Side-chain swaps in a nanobody against an Aeromonas LuxR family regulator

The target is a LuxR family transcriptional regulator from Aeromonas.

Target sequence: MRTIEFYLNNPIIEHDPGVLLVKDLHHRFIASNARFEDYSGIPPRELVGLTEHDMPWKDMADIYISYENDIISGLTYNIIAPLHGIKKVTMATQTKIIFDSHGIPAGTVSTSVPCDLNILDFTQITSGAPHGYSDLTKKESLILFLILKGKTRKDISEIADISNSSYDFHVRHIKQKIGAKTTAEIIPKAQQLGIDANVSIVIKLSG

Starting nanobody, numbered sequentially along the chain: QVQLQESGGGLVQAGGSLRLSCAASGNPSSLILLGWYRQAPGKEREFVAAINRGGQTFYADSVKGRFTISRDNAKNTVYLQMNSLKPEDTAVYYCASLVSSYWGQGTQVTVSS

A model of the two together, with the target as the first chain:
Amino acid sequence: MRTIEFYLNNPIIEHDPGVLLVKDLHHRFIASNARFEDYSGIPPRELVGLTEHDMPWKDMADIYISYENDIISGLTYNIIAPLHGIKKVTMATQTKIIFDSHGIPAGTVSTSVPCDLNILDFTQITSGAPHGYSDLTKKESLILFLILKGKTRKDISEIADISNSSYDFHVRHIKQKIGAKTTAEIIPKAQQLGIDANVSIVIKLSG
Amino acid sequence: QVQLQESGGGLVQAGGSLRLSCAASGNPSSLILLGWYRQAPGKEREFVAAINRGGQTFYADSVKGRFTISRDNAKNTVYLQMNSLKPEDTAVYYCASLVSSYWGQGTQVTVSS
């Protein structure tokens, strides 16, 4: 693993198929590659010193900062989260502690790739609730997420490891909580509330 | 807002031992990576040791094998056990929150030859 000094001297990262970001312990950007510019609209040299609060997705900044602090605290897990920049995309992100040349924790390094949600192990999803809408339980959030992805009642019951009657119970509660009178209204109501499977869900995968 | 209160400094002869304590309080995110820096007269402040909430430890080369950092998460207290002390360990020792760049008032450690 390269130390933080390498990236301080080389804020433009080359030859990376995904997004690559380096930040210090204060969550300031140190280095990035062109793939990040594709979403942020900010060239790597101009990114230096900025934070997530300076990004087009600033309303999500605290979520990314909290994740980085968890990694610094010694936790290990990946996230799947929307990136609402110049392009709207869902990213799977891995983050590790980066050290200085003396072996002292000095920040984080993150790698992100576009995520195909159809290949996820949904049994590891711990949260599907979007930022700013928290009335749903974890099971309800999972079921709503799968409804938004176009899965059928039968598929969702099997994925969530629940009975068809338990599915119906959760859907009834989802409808009540989002204000949908019918199951057909679930998707448009979720969109009206800003709940969208591709852009509004922060998913924490257990490591 | 972080508060860091050091204790346990003092005078000790070379080869001796001393244990520093740091009582920490504040925003939980400010307490995830705590440690110790030291500053001798006329010198720059230097890193000594750090420990994260998960218990991973990090040491400066000059203290490895002699110093041990630990923490009690229930009390939010960090300890630095200093063994085989040398005169060059003489300094003011500061408890620090590395994530928030806060440190306490410091405690004096003096190692006589």
């Amino acid at each position: 693993m390269r130390t933080i000094e390498f990236y301080l001297n080389n804020p433009i990262i080359e030859h990376d198929p995904g997004v690559l970001l380096v930040k210090d312990l204060h969550h300031r950007f140190i280095a990035s590659n062109a793939r990040f510019e594709d979403y942020s609209g900010i060239p790597p040299r101009e990114l230096v010193g900025l934070t997530e609060h300076d990004m087009p997705w600033k309303d999500m900044a605290d979520i990314y900062i909290s994740y980085e602090n968890d990694i610094i605290s010694g936790l290990t897990y990946n996230i799947i989260a929307p990136l609402h920049g110049i392009k709207k995309v869902t990213m799977a992100t891995q983050t590790k502690i980066i050290f200085d040349s003396h072996g002292i924790p000095a920040g984080t390094v993150s790698t992100s790739v576009p995520c195909d949600l159809n290949i996820l192990d949904f049994t590891q999803i711990t949260s599907g609730a979007p930022h700013g809408y928290s009335d749903l339980t974890k099971k309800e959030s999972l079921i709503l997420f799968l409804i938004l992805k176009g899965k059928t009642r039968k598929d969702i019951s099997e994925i969530a490891d629940i009975s068809n009657s338990s599915y119906d119970f959760h859907v009834r509660h989802i409808k009540q909580k989002i204000g949908a009178k019918t199951t057909a209204e679930i998707i448009p109501k979720a969109q009206q509330l800003g709940i969208d499977a591709n852009v509004s869900i922060v998913i924490k995968l257990s490591g | 807002q972080v508060q860091l209160q050091e204790s346990g400094g003092g005078l000790v002869q070379a080869g001796g031992s001393l244990r520093l304590s740091c009582a920490a309080s504040g925003n939980p995110s400010s307490l995830i990576l705590l440690g110790w820096y030291r500053q001798a007269p006329g010198k720059e402040r230097e890193f000594v040791a750090a420990i994260n909430r998960g218990g991973q430890t990090f040491y400066a080369d000059s203290v490895k094998g002699r110093f041990t950092i630990s923490r009690d998460n229930a009390k939010n207290t960090v300890y630095l056990q200093m063994n085989s002390l040398k005169p060059e360990d003489t300094a003011v020792y500061y408890c620090a929150s590395l994530v928030s760049s806060y440190w306490g008032q410091g405690t004096q450690v003096t190692v006589s030859s």

Every structure and binding outcome here is a computational prediction, not a measurement.

The first step is N52→L, in the binder's CDR2, and it is predicted to bind far worse. N52 hydrogen-bonds to the backbone of target I72 and rests against target S73. Leucine is about the same size but has no polar group to make that bond, which may be why the variant cannot be placed reliably on the target. The starting sequence remains the working design.

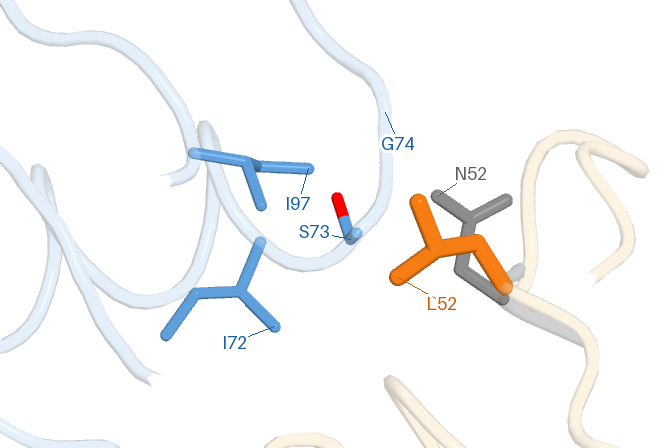
N52→L laid onto the earlier design's pose near target I72, S73, G74 and I97, with the old side chain gray, the new one orange and target residues blue. Throughout, dashed lines are the polar contacts of just the one model drawn; the discussion ignores those that don't recur across predictions.

S100→G, in CDR3, also makes the modelled interaction much weaker. The serine only grazes target H26, yet with glycine there is no trustworthy binding pose. So faint a contact hardly explains the loss, though glycine might loosen the loop that holds the binder's V99 and S101 against H26. S100 stays.

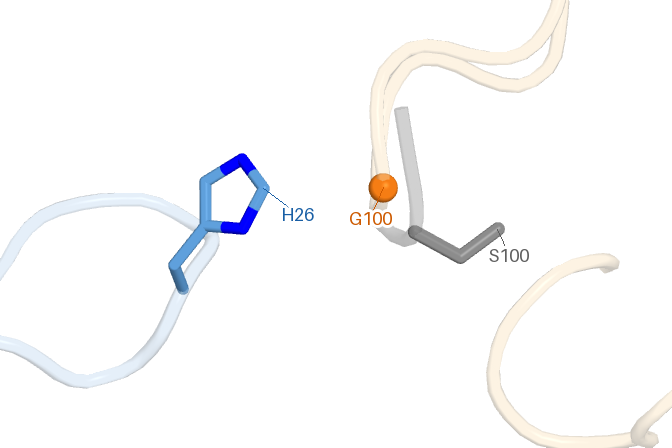
S100→G beside target H26.

G54→A, in CDR2, is expected to enhance affinity. The backbone hydrogen bond from this position to target S73 survives, and the new methyl group settles against target G74. The neighboring binder residue R53 also gains a backbone bond to S73. Alanine probably fills a little space while steadying the turn, and it joins the working design.

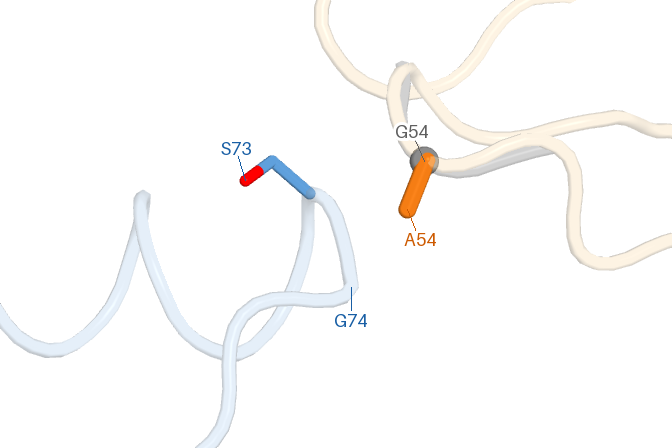
G54→A with target S73 and G74.

With L33→I, in CDR1, the nanobody is predicted to bind much worse. Leucine lies against a hydrophobic patch formed by target L25, I72 and P105, whereas isoleucine keeps I72 and P105 but loses L25. The two are similarly greasy, so shape is the likely issue: isoleucine branches closer to the backbone and seems unable to span the patch. L33 is kept.

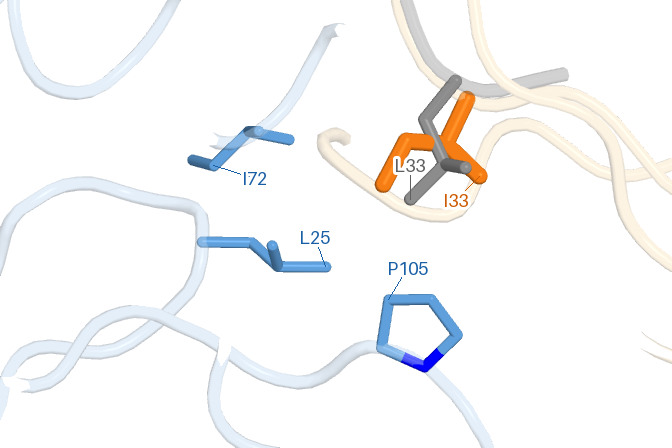
L33→I among target L25, I72 and P105.

N52→Y is predicted to be highly damaging. In place of asparagine's bond to the target I72 backbone, the model offers no dependable pose. Tyrosine can donate a hydrogen bond, but its hydroxyl sits at the far end of a bulky ring, presumably in the wrong place for this one. The working design keeps N52.

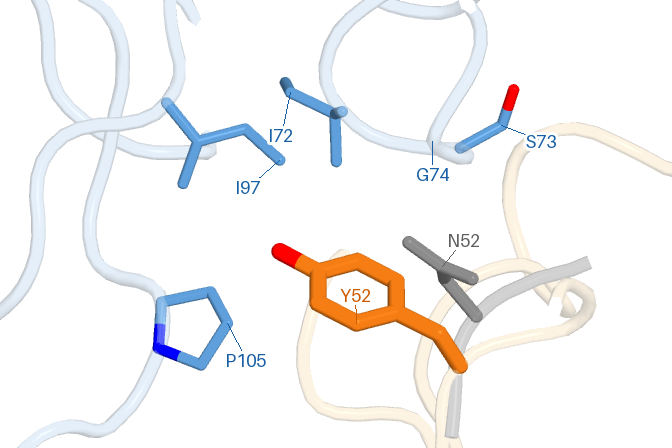
N52→Y near target I72, S73, G74, I97 and P105.

For F58→A, in CDR2, the modelled interaction gets far weaker. The phenylalanine ring lies against target F99 and P105, while alanine loses F99 and merely brushes target G103 and P105. Aromatic rings pair well with each other and with proline, and a methyl group likely leaves that surface uncovered. The swap is dropped.

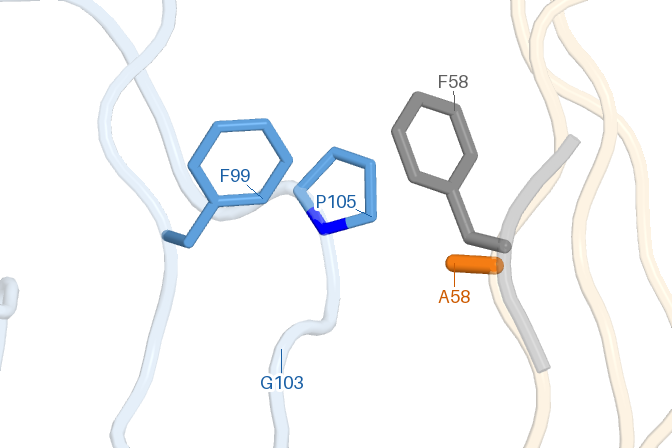
F58→A with target F99, G103 and P105.

N52→D is expected to reduce affinity sharply, again with no reliable pose. Aspartate has nearly the shape of asparagine, but it is negatively charged and lacks the amide NH2 that can donate to a backbone carbonyl, such as that of target I72. Taken with leucine and tyrosine, this suggests the site needs a small, neutral hydrogen-bond donor. Asparagine stays.

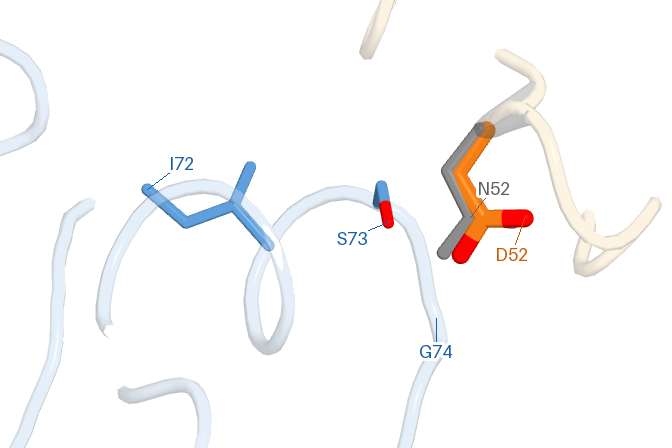
N52→D laid onto the earlier design's pose, next to target I72, S73 and G74.

V99→W, in the binder's CDR3, is predicted to bind far worse. Valine sits against target L25 while its backbone hydrogen-bonds to target H26. The tryptophan variant finds no convincing placement, plausibly because the large ring crowds a space suited to valine and pushes that backbone away. V99 is retained.

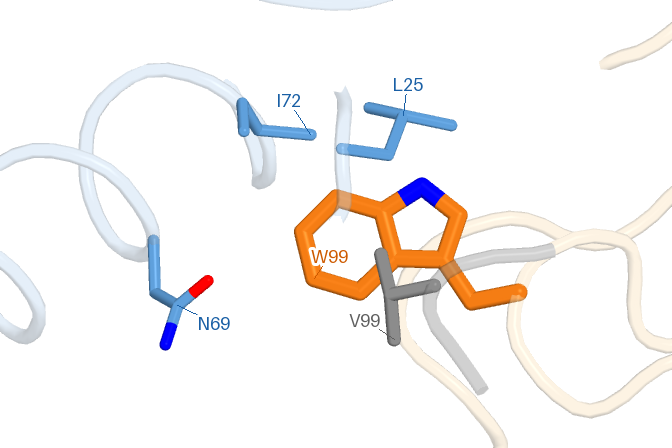
V99→W near target L25, N69 and I72.

F58→W is predicted to be advantageous. Tryptophan meets the same target residues as phenylalanine, F99 and P105, so no new partner accounts for the gain. Its broader ring probably covers them more fully, which fits the loss predicted for alanine. The working design now carries A54 and W58.

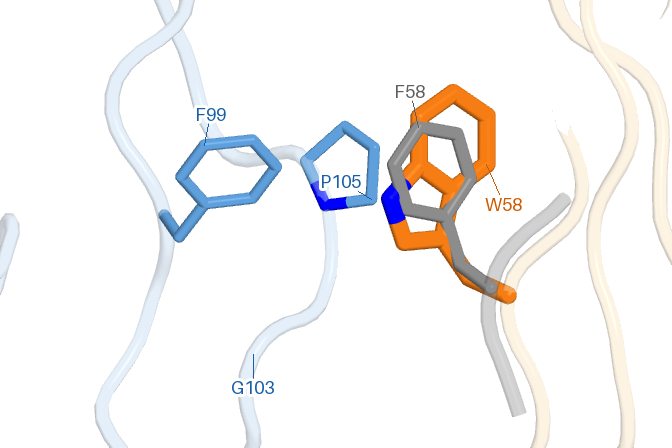
F58→W with target F99, G103 and P105.

S29→R, in CDR1, weakens the modelled interaction greatly. Serine only skims target N69, and arginine makes fuller contact with it, so the contacts do not explain the result. Confining a long, charged side chain without a hydrogen bond to the target may cost more than it returns. Serine is kept.

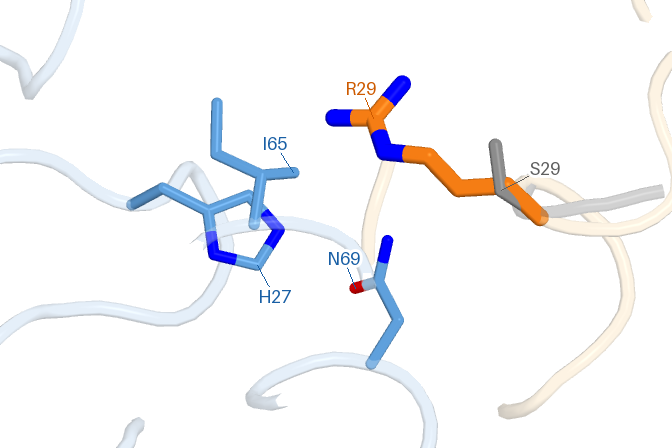
S29→R near target H27, I65 and N69.

S100→Q is expected to reduce affinity, though less severely than glycine. Like serine, glutamine makes only glancing contact with target H26, and binder V99 even picks up a contact with target I72. Nothing there accounts for the decline. Since both a smaller and a larger residue fare worse, serine may suit the shape of the loop, and it stays.

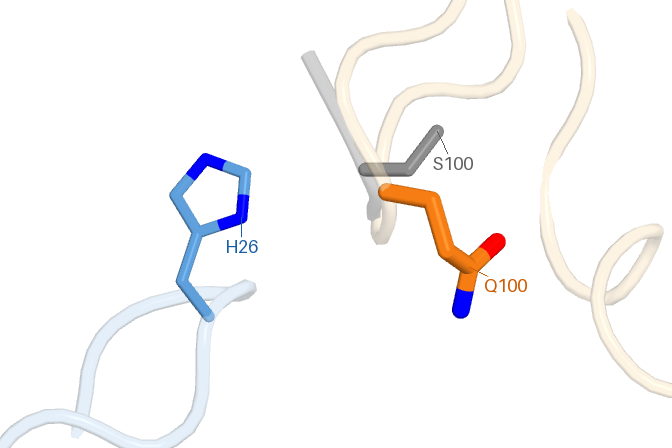
S100→Q beside target H26.

The swap I32→Y, in CDR1, is predicted to be very damaging. Isoleucine nestles against N69, I72 and S73 on a target helix. Tyrosine still reaches N69 and S73 but loses I72, the hydrophobic member of the group. The ring seems too long and flat to sit snugly there, and the working design is unchanged.

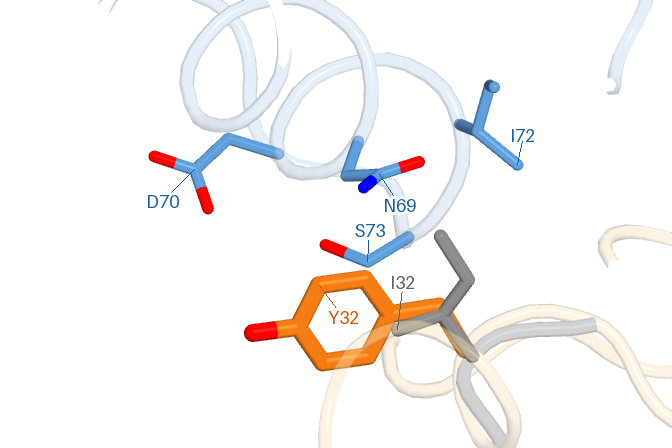
I32→Y with target N69, D70, I72 and S73.

L98→F, in CDR3, is predicted to bind much worse. Both side chains make only marginal contact with target L25, H26 and I104, so the contacts offer no explanation. The stiff ring could disturb the way CDR3 lies against the rest of the nanobody, but that is a guess. L98 remains.

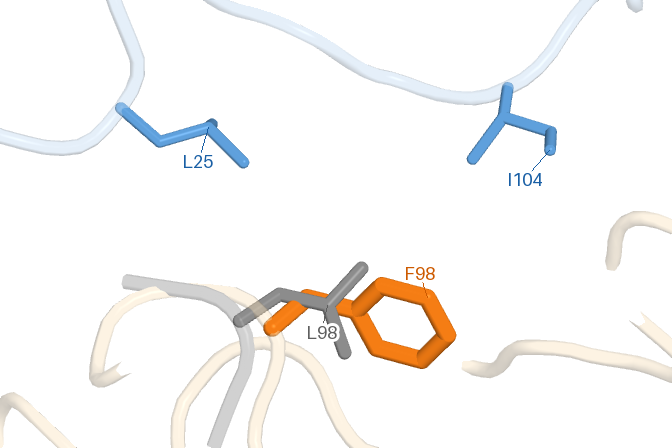
L98→F near target L25 and I104.

With I32→P, the modelled interaction gets stronger. Proline preserves the contacts with target N69, I72 and S73, and binder V99 now reaches I72 as well. Unlike tyrosine, this compact ring stays against I72, and its restricted backbone may help hold CDR1 in a binding shape. P32 joins A54 and W58 in the working design.

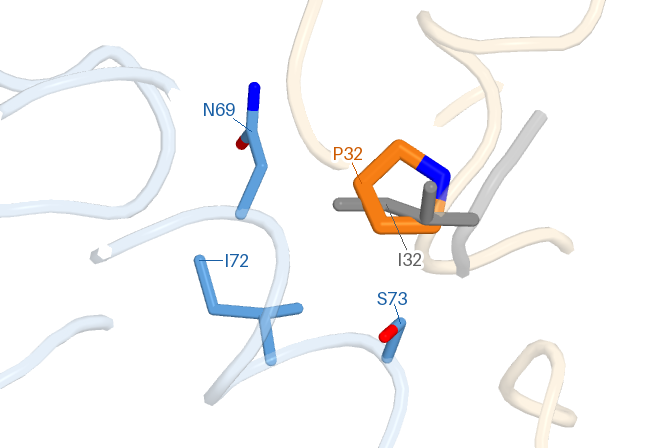
I32→P with target N69, I72 and S73.

W58→V is expected to reduce affinity greatly. Tryptophan covers target F99 and P105, whereas the valine variant has no credible pose. Valine is hydrophobic, but it is short and lacks a flat face, so it probably falls short of that patch much as alanine does. Tryptophan is kept.

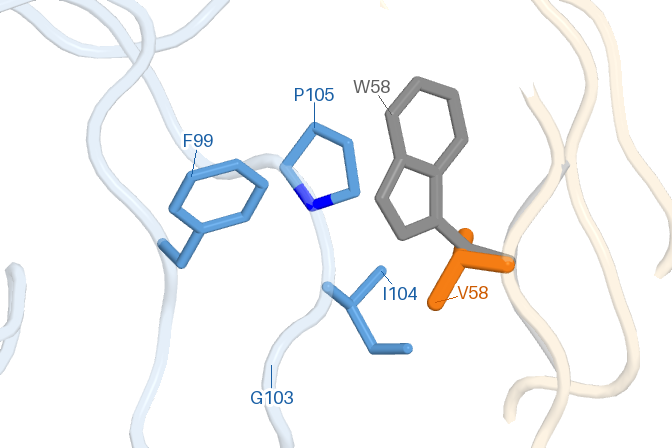
W58→V laid onto the earlier design's pose, near target F99, G103, I104 and P105.

S30→G, in CDR1, is predicted to be tolerated, with essentially no change in binding. Neither residue makes lasting contact with the target, so there is likely little to lose. Binder L98 gains a backbone hydrogen bond to target H26, but with no evident benefit overall. The working design keeps S30.

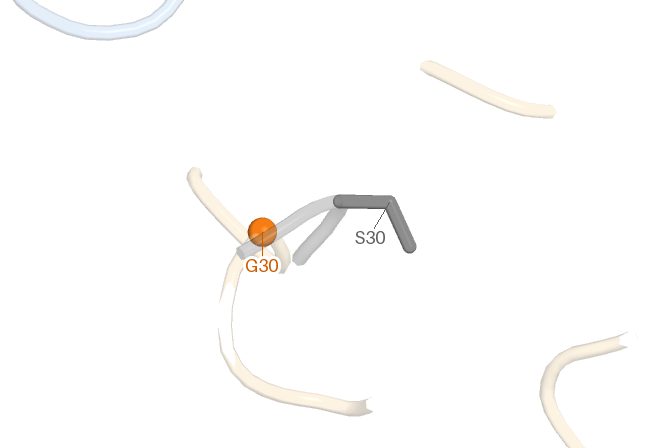
S30→G, with no target residue close enough to be drawn.

Under W58→L, the modelled interaction becomes far weaker. The ring that lies on target F99 and P105 is gone, and the complex can no longer be modelled with any certainty. Leucine is larger than valine and still does not substitute, which suggests that this patch wants a broad aromatic face as well as hydrophobicity. W58 stays.

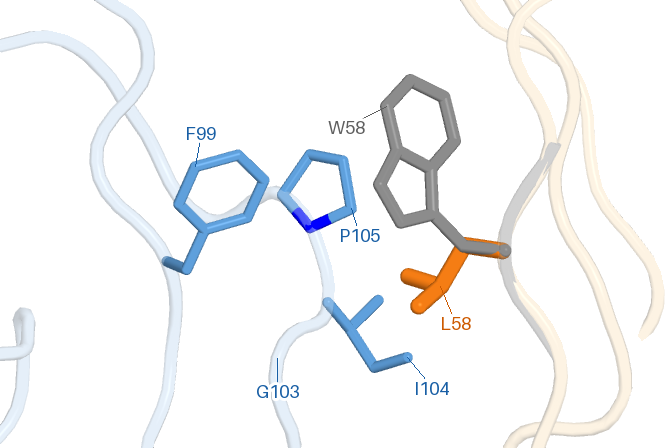
W58→L laid onto the earlier design's pose, near target F99, G103, I104 and P105.

S101→G, in CDR3, leaves predicted binding about the same. Serine hydrogen-bonds to target H26, while glycine only brushes it. That bond apparently adds little, perhaps because water can satisfy the same groups. With no gain on offer, S101 is retained.

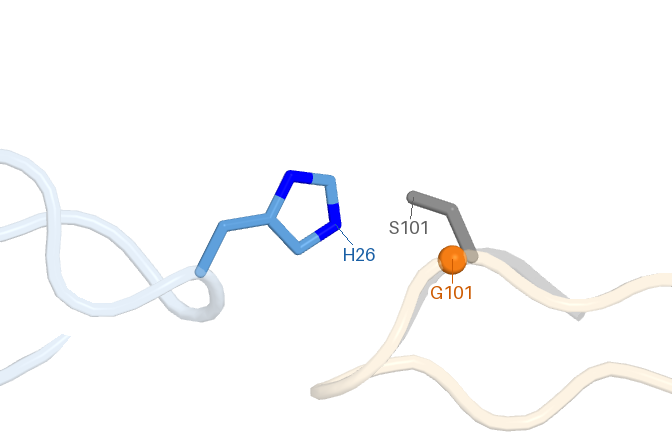
S101→G beside target H26.

The best design overall is I32→P + G54→A + F58→W. It is predicted to bind far better than the starting nanobody, and its interface is modelled with confidence.

Final sequence: QVQLQESGGGLVQAGGSLRLSCAASGNPSSLPLLGWYRQAPGKEREFVAAINRAGQTWYADSVKGRFTISRDNAKNTVYLQMNSLKPEDTAVYYCASLVSSYWGQGTQVTVSS

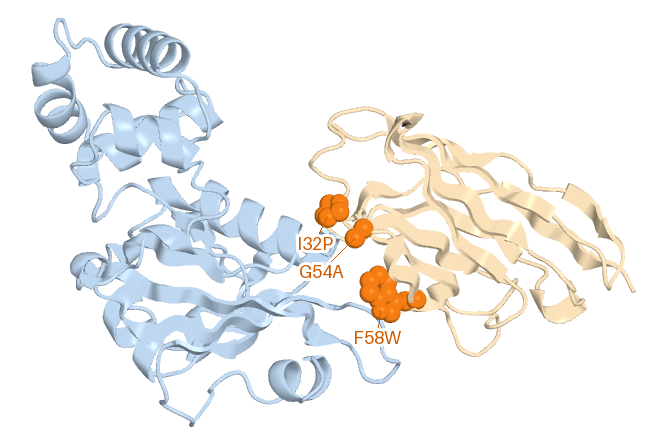
The whole final complex, with the target pale blue, the binder pale orange and the side chains that differ from the start as orange spheres.

For this target, the predictions favor a binder that fits closely around target I72 and S73 and covers the nearby hydrophobic surface. In CDR1, that means a compact nonpolar residue at 32, with proline the best tried, and leucine at 33 to span target L25, I72 and P105. In CDR2, they favor asparagine at 52 for its bond to the I72 backbone, alanine at 54 against target G74, and backbone bonds from 53 and 54 to S73. Position 58 needs an aromatic ring over target F99 and P105, preferably tryptophan. In CDR3, they favor keeping L98, V99 and S100, with the V99 backbone bonded to target H26. Framework F47 touches target I104 but is untested.

The predictions argue against leucine, tyrosine or aspartate at binder position 52, small or aliphatic residues at 58, isoleucine at 33, arginine at 29, and glycine or glutamine at 100. They also disfavor the bulky aromatics tried at 32, 98 and 99. Positions 30 and 101 accept glycine without a predicted gain, but light contact alone does not make a position safe to change, as 29, 98 and 100 show.